# Design review: a nanobody against a helix-turn-helix regulator

The target was a helix-turn-helix transcriptional regulator from Bacteroidota, possibly a single domain of it.

Target sequence: MKTHFNVHFLEDSTETLRAIAHPIRIAIIDLLSNNGQMTVTDIYQHLQIEQAIASHHLRILKNKDVVVVERDGKNSLYSLTRPEFHEIIKTLIKVL

Starting nanobody, numbered sequentially along the chain: QVQLQESGGGLVQPGGSLRLSCAASGSLSGFYIMGWYRQTPGNQRELVATIDSDGSIFYADSLKGRFTISRENAENTVYLQMNSLKPEDTAIYYCKYLQLLFTGDNPAYWGQGTQVTVSS

Modelled complex:
Amino acid sequence: MKTHFNVHFLEDSTETLRAIAHPIRIAIIDLLSNNGQMTVTDIYQHLQIEQAIASHHLRILKNKDVVVVERDGKNSLYSLTRPEFHEIIKTLIKVL
Amino acid sequence: QVQLQESGGGLVQPGGSLRLSCAASGSLSGFYIMGWYRQTPGNQRELVATIDSDGSIFYADSLKGRFTISRENAENTVYLQMNSLKPEDTAIYYCKYLQLLFTGDNPAYWGQGTQVTVSS
């Protein structure tokens, strides 16, 4: 039997992969996987980029449910919605 | 080392346009972000727009869609097209080159700046 991916899955998976496909966003996924939860301050300081640039990339990831943000008092804490997003990146290491 | 040369500044009337350019030379490699910042007397440099080596673009909210950043790949030159200029756009505009190493400190390089003055 051949693959039976429906159009909804094909479109949704493509949009999700596009949301991940950037060096900064891959680095964010790796940081969140290794550290659990991070504030935007933690992320942009670690990457040594502008806060606005980090927030831009986090918004792209959030819009496709790759990350989630939870408010904890004055802080916004980001984390991966699923550990499998990091496994996708690690699988690329095996084939690249 | 990376060297940056800005040009294209000057005096324009309100509603006018200018095109800034920033030519990068030297040891250009890896993943980088180039961008424009501006500074008025007594204030910190303000991010205006960036474009990275992957082609992703960011604009600060304060631009209200009046500025466009672009890149000429063959010449390692970044442009800022500034339209509908207002007196509050008067500033020194700086080009920045940031190399993202992901594993260490990011080297950053600045141009010497170009003056933009919007006055009647």

All structures and binding outcomes here were computed predictions, not measurements.

## 1. p.Ser56Asp

Binder Ser56, in CDR2, hydrogen-bonded to target His22. Carrying p.Ser56Asp, the binder was predicted to bind better than the starting design, and this candidate became the reference. The aspartate lay against target His56 and hydrogen-bonded to it. A carboxylate probably suited this histidine-rich surface.

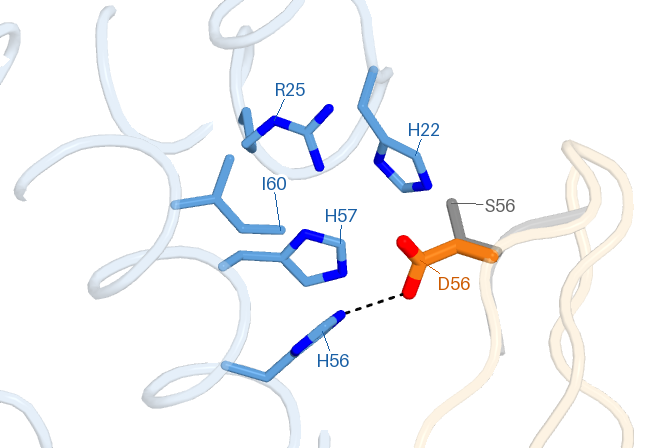
Close-up of p.Ser56Asp (old side chain gray, new orange) with target His22, Arg25, His56, His57 and Ile60 (blue). Each close-up shows one of several predicted models, with close polar atoms joined by dashes; only those that persist from model to model count as bonds in the text.

## 2. p.Thr50Leu

Binder Thr50, in CDR2, rested against target Ile53. The p.Thr50Leu variant lost much of its predicted affinity and was dropped. No reliable binding arrangement emerged, so contacts could not explain the loss, although leucine may have been too large.

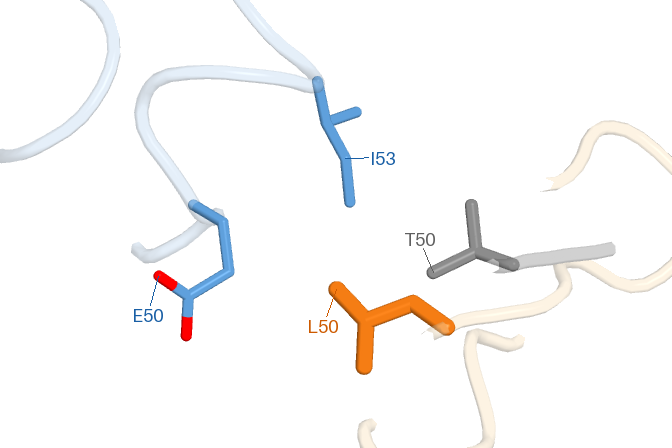
Close-up of p.Thr50Leu with target Glu50 and Ile53.

## 3. p.Leu98Tyr

In the reference, CDR3 Leu98 only grazed target Gln48 and Ile49. With p.Leu98Tyr, the modelled complex seemed more loosely bound. Tyrosine also reached target Glu50 and Ile53, but only lightly, while binder Ile33 lost contact with Ile53. The ring probably disturbed its neighbors without finding a firm partner.

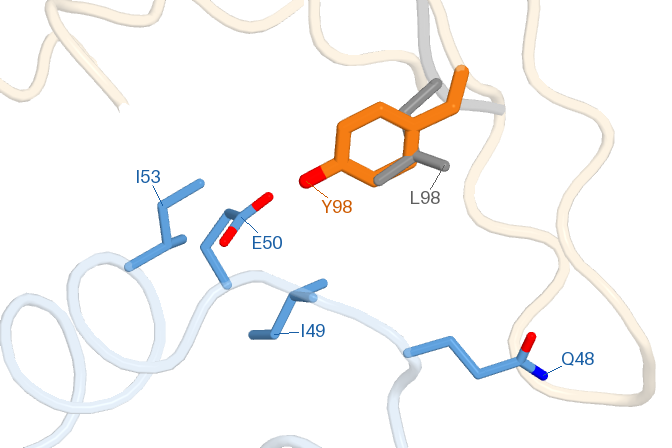
Close-up of p.Leu98Tyr with target Gln48, Ile49, Glu50 and Ile53.

## 4. p.Ile33Trp

Binder Ile33, in CDR1, sat against target Ile53. Its mutation p.Ile33Trp sharply worsened computed binding. Tryptophan merely brushed target Glu50, and binder Leu47, Asp54 and Leu100 each lost a contact. Losses across several parts of the interface suggested that the bulky indole had shifted the fit.

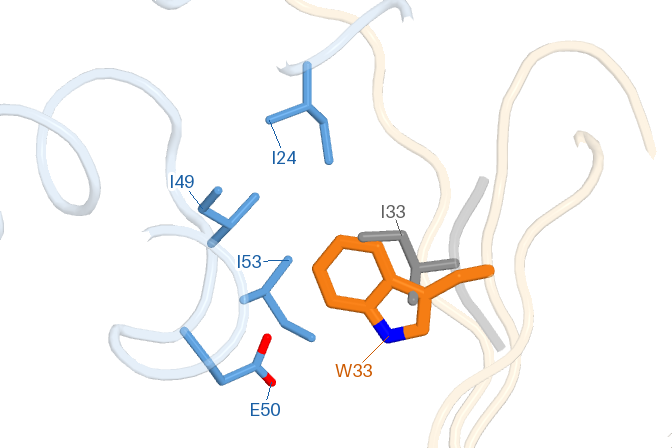
Close-up of p.Ile33Trp with target Ile24, Ile49, Glu50 and Ile53.

## 5. p.Phe58Ile

CDR2 Phe58 covered target Ala52 and His56. Should the binder carry p.Phe58Ile, its affinity was expected to fall. Isoleucine kept His56 but traded Ala52 for Ile53; a flat ring probably covered this helix better. Binder Lys96 gained a salt bridge to target Glu50, which evidently did not compensate.

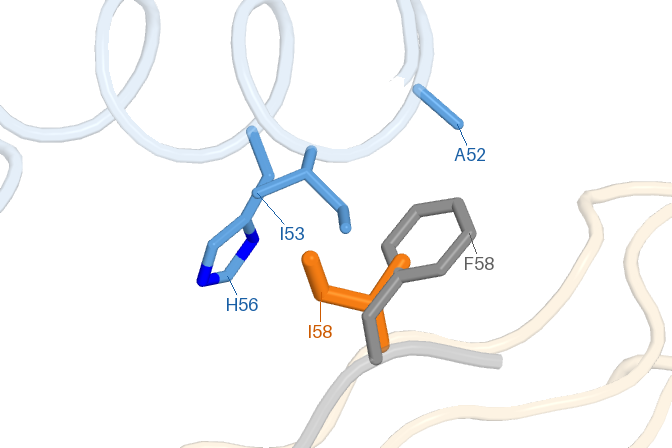
Close-up of p.Phe58Ile with target Ala52, Ile53 and His56.

## 6. p.Leu100Phe

CDR3 Leu100 touched target Ile24 and Ile49. Carrying p.Leu100Phe, the binder was impaired in predicted binding relative to the reference. Phenylalanine kept Ile49 and reached target Leu47, but both it and binder Phe102 lost Ile24. The larger side chain may have crowded this hydrophobic patch.

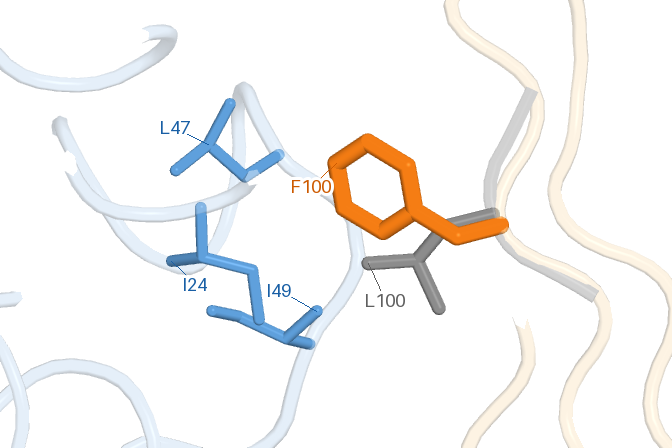
Close-up of p.Leu100Phe with target Ile24, Leu47 and Ile49.

## 7. p.Asp52Thr

Binder Asp52, in CDR2, hydrogen-bonded to target His22. The p.Asp52Thr variant suffered a large loss of predicted affinity. Threonine made only faint contact with His22, and binder Asp56 switched its hydrogen bond from target His56 to His22. That rearrangement apparently could not replace a carboxylate at position 52.

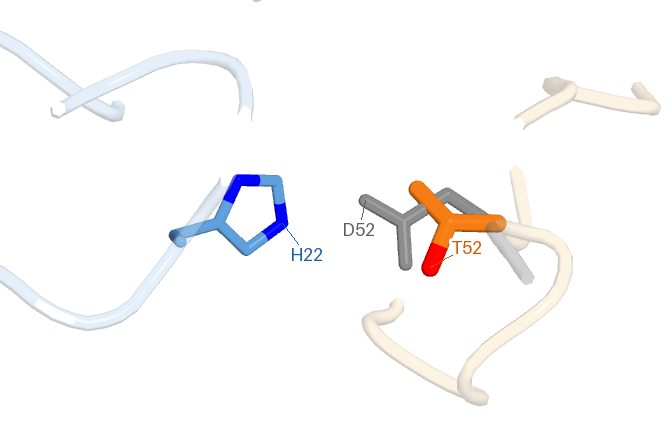
Close-up of p.Asp52Thr with target His22.

## 8. p.Phe31Thr

CDR1 Phe31 lay across target His22, Pro23 and Ile24. With p.Phe31Thr, the computed complex seemed less tightly bound. Threonine made no lasting contact with the target, and binder Ile33, Leu47 and Leu100 also lost contacts. A small polar side chain probably left the start of this helix uncovered.

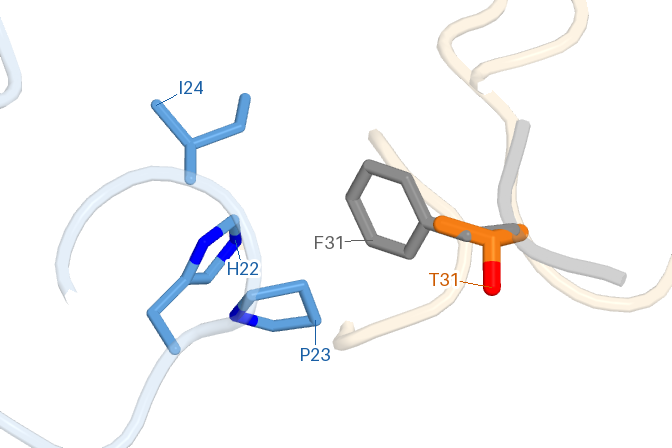
Close-up of p.Phe31Thr with target His22, Pro23 and Ile24.

## 9. p.Leu98Val

Binder Leu98 still made only light contact with target Gln48 and Ile49. The mutation p.Leu98Val left predicted binding about the same, and leucine was retained. Valine had no consistent target partner, while the bridge from binder Lys96 to target Glu50 reappeared. Taken with the tyrosine result, this suggested a position that contributed little but had limited room.

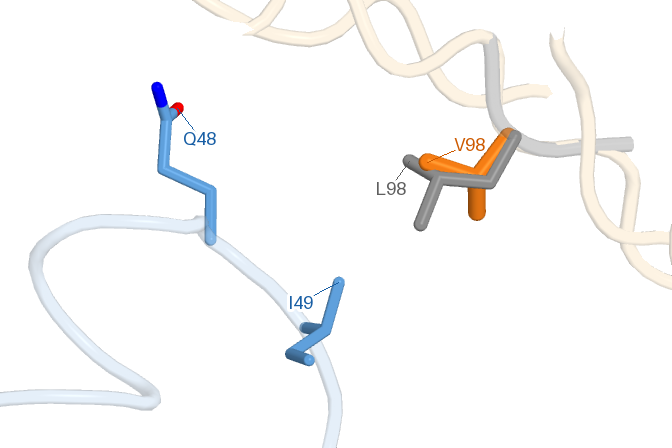
Close-up of p.Leu98Val with target Gln48 and Ile49.

## 10. p.Asp52Ser

This candidate returned to binder Asp52 and its hydrogen bond with target His22. Should the binder carry p.Asp52Ser, its affinity was expected to fall steeply. Serine scarcely reached His22, and binder Asp54 lost contact with that residue, although Asp56 moved against it. As with threonine, a short neutral hydroxyl seemed a poor substitute for the carboxylate.

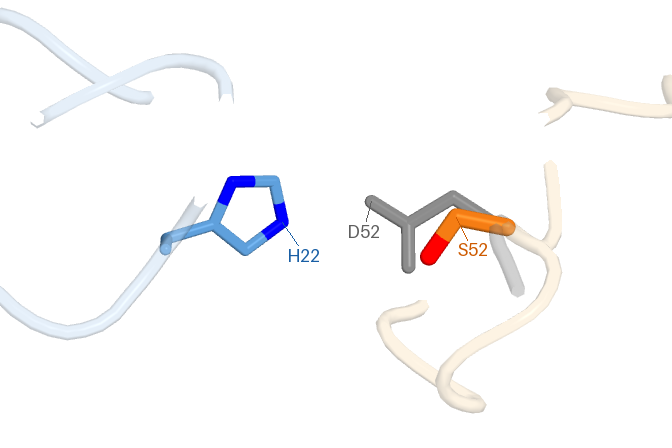
Close-up of p.Asp52Ser with target His22.

## 11. p.Asp52Tyr

The same partner of target His22 was next changed to an aromatic residue. Carrying p.Asp52Tyr, the binder was severely impaired in predicted binding. Its placement was too uncertain to yield contacts. Small and large replacements had now fared similarly, which pointed to the missing carboxylate as the likely shared cause.

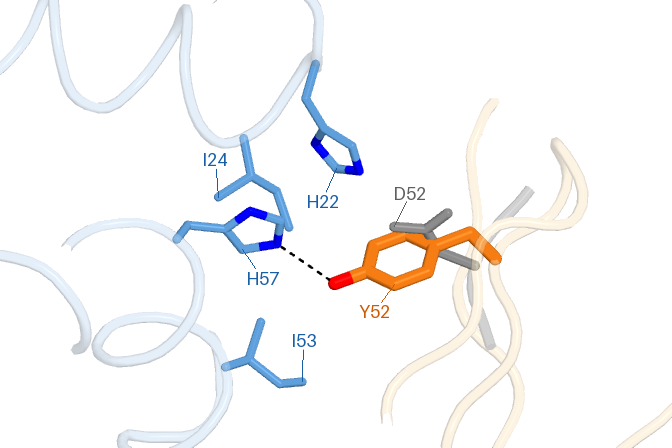
Close-up of p.Asp52Tyr with target His22, Ile24, Ile53 and His57.

## 12. p.Asn106Tyr

CDR3 Asn106 hydrogen-bonded to the backbone of target Leu47 and Gln48. It also lay against Gln48 and bonded to it through its own backbone. The p.Asn106Tyr variant lost a great deal of computed affinity. No dependable complex emerged to show why, but tyrosine presumably could not reproduce the compact amide's hydrogen bonds.

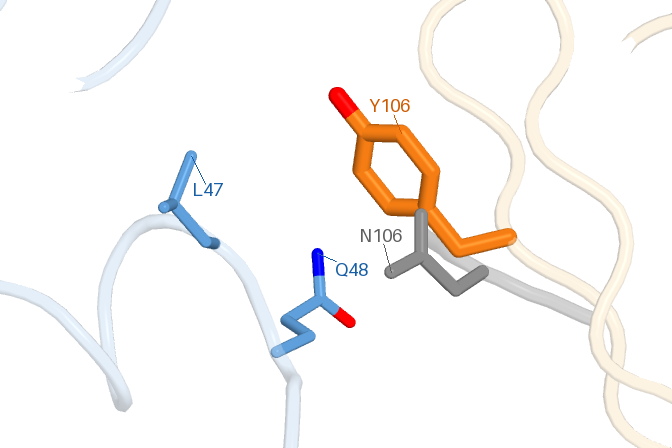
Close-up of p.Asn106Tyr, laid onto the reference pose, with target Leu47 and Gln48.

## 13. p.Asp54Tyr

CDR2 Asp54 rested against target His22 and Pro23. With p.Asp54Tyr, the modelled complex seemed about as tightly bound, and the reference stood. Tyrosine kept only the Pro23 contact, and binder Lys96 again bridged to target Glu50. Unlike position 52, this site appeared not to depend on its charge.

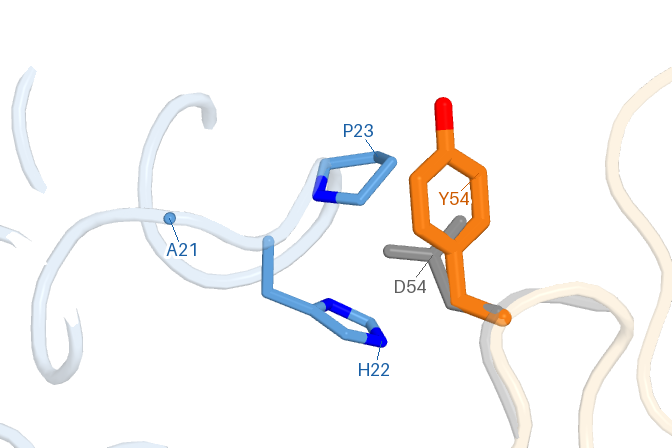
Close-up of p.Asp54Tyr with target Ala21, His22 and Pro23.

## 14. p.Asp56Ala

Binder Asp56, introduced in the first candidate, touched and hydrogen-bonded to target His56. The mutation p.Asp56Ala worsened predicted binding. Alanine only skimmed target His22, and binder Ile33 lost contact with target Ile53. Aspartate had now outperformed both serine and alanine, supporting the inference that its carboxylate mattered.

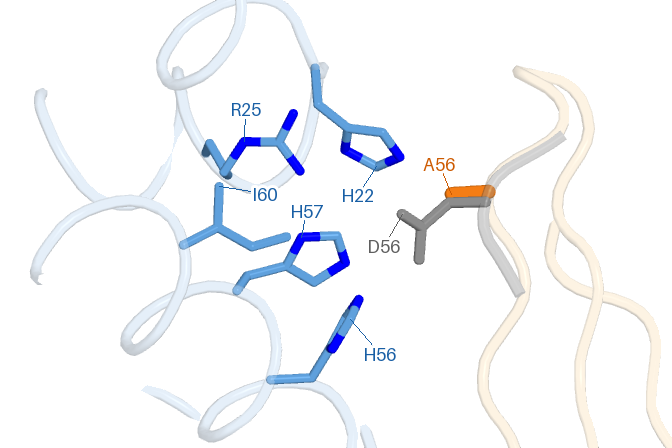
Close-up of p.Asp56Ala with target His22, Arg25, His56, His57 and Ile60.

## 15. p.Leu100Val

Binder Leu100 spanned target Ile24 and Ile49. Should the binder carry p.Leu100Val, its affinity was expected to rise, and this candidate became the reference, with Asp56 retained. Valine touched only Ile49. Elsewhere, binder Asp56 gained target His22, binder Phe58 replaced Ile33 against target Ile53, and binder Lys96 bridged to target Glu50.

That bridge had also appeared in candidates predicted to be weaker or unchanged, so it was unlikely to explain the gain alone. Since valine outperformed leucine and leucine outperformed phenylalanine, reduced bulk probably let the surrounding interface settle.

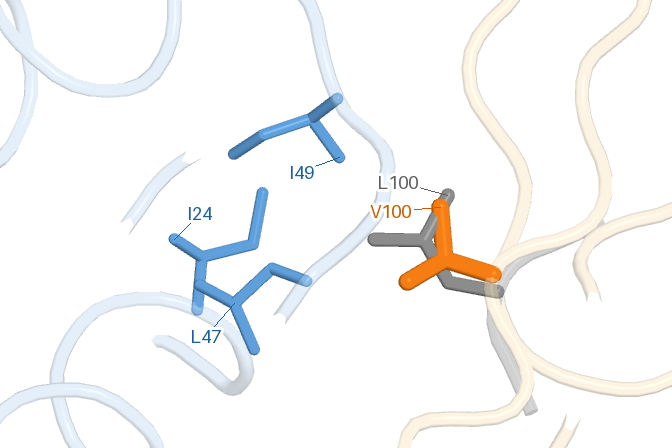
Close-up of p.Leu100Val with target Ile24, Leu47 and Ile49.

## 16. p.Asp54Tyr with Val100

In the new reference, binder Asp54 still touched target His22 and Pro23. Carrying p.Asp54Tyr, the binder was essentially unchanged in predicted binding, and aspartate was kept. Tyrosine again contacted only Pro23, while binder Asp56 lost its contact with His22. The position thus seemed tolerant in both backgrounds.

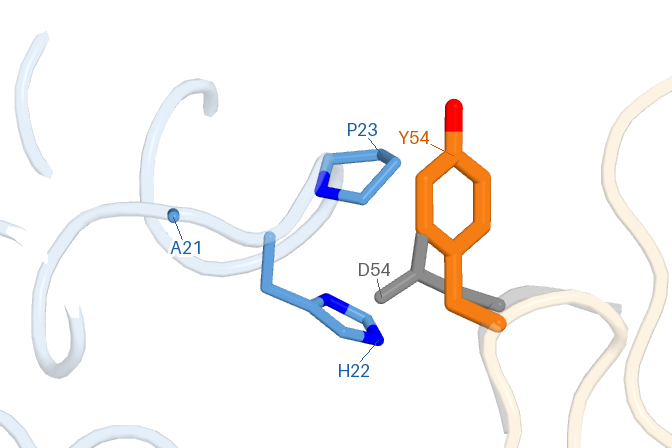
Close-up of p.Asp54Tyr with target Ala21, His22 and Pro23.

## 17. p.Thr50Ile

Binder Thr50 remained against target Ile53. The p.Thr50Ile variant lost predicted affinity by a wide margin and was dropped. Isoleucine kept the Ile53 contact and binder Ile33 regained it, but binder Phe58 lost it. Binder Asp56 also lost its contact with target His22 and a salt bridge it made to target Arg25 in the reference. Together with the leucine result, this suggested that the site needed threonine's small size, its hydroxyl, or both.

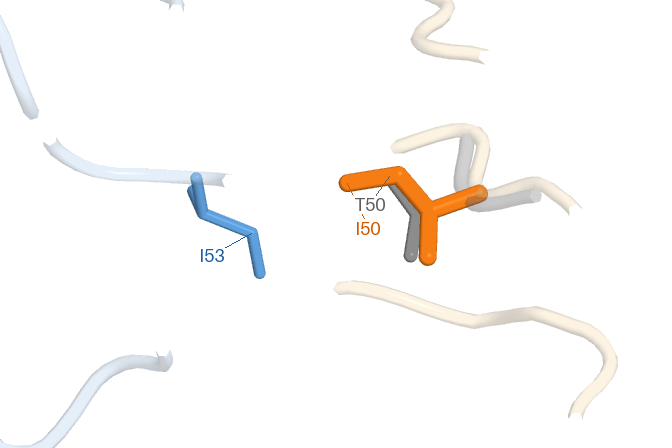
Close-up of p.Thr50Ile with target Ile53.

## The resulting design

The best design was candidate 15, p.Ser56Asp/p.Leu100Val. It was predicted to bind far better than the starting nanobody, with a confidently modelled interface.

Final sequence: QVQLQESGGGLVQPGGSLRLSCAASGSLSGFYIMGWYRQTPGNQRELVATIDSDGDIFYADSLKGRFTISRENAENTVYLQMNSLKPEDTAIYYCKYLQVLFTGDNPAYWGQGTQVTVSS

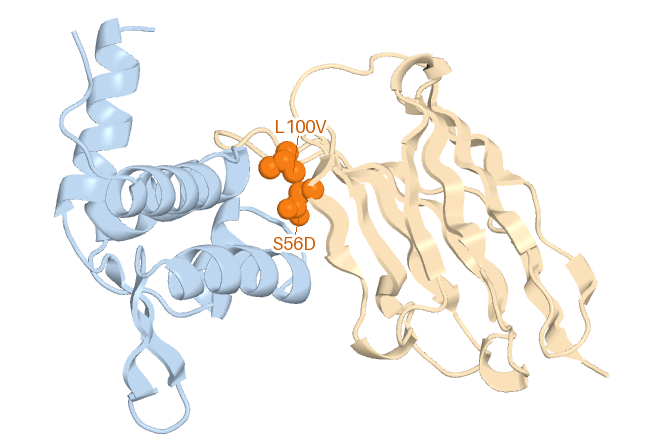
The whole final complex, with the target pale blue, the binder pale orange and the side chains of p.Ser56Asp/p.Leu100Val as orange spheres.

## What the predictions favored for this target

The predictions favored two binder carboxylates: Asp52 facing target His22, and Asp56 reaching target His22, Arg25 and His56. They also favored binder Asn106, whose amide engaged the backbone of target Leu47 and Gln48. Aromatic rings suited binder position 31, over target His22, Pro23 and Ile24, and position 58, over target Ala52, Ile53 and His56. Compact side chains did best at position 50 (threonine, against target Ile53) and position 100 (valine, against target Ile49).

Other binder contacts were modelled but never tested by mutation: Phe102 on the target's hydrophobic patch around Ile24, Tyr37 and Lys96 with target Glu50, and Gly104 and Asp105 with target Gln48.

Tyrosine at binder position 54 and valine at 98 were tolerated without predicted benefit. The predictions argued against removing either key carboxylate, giving up the rings at 31 or 58, or adding bulk at 33, 50, 98, 100 or 106.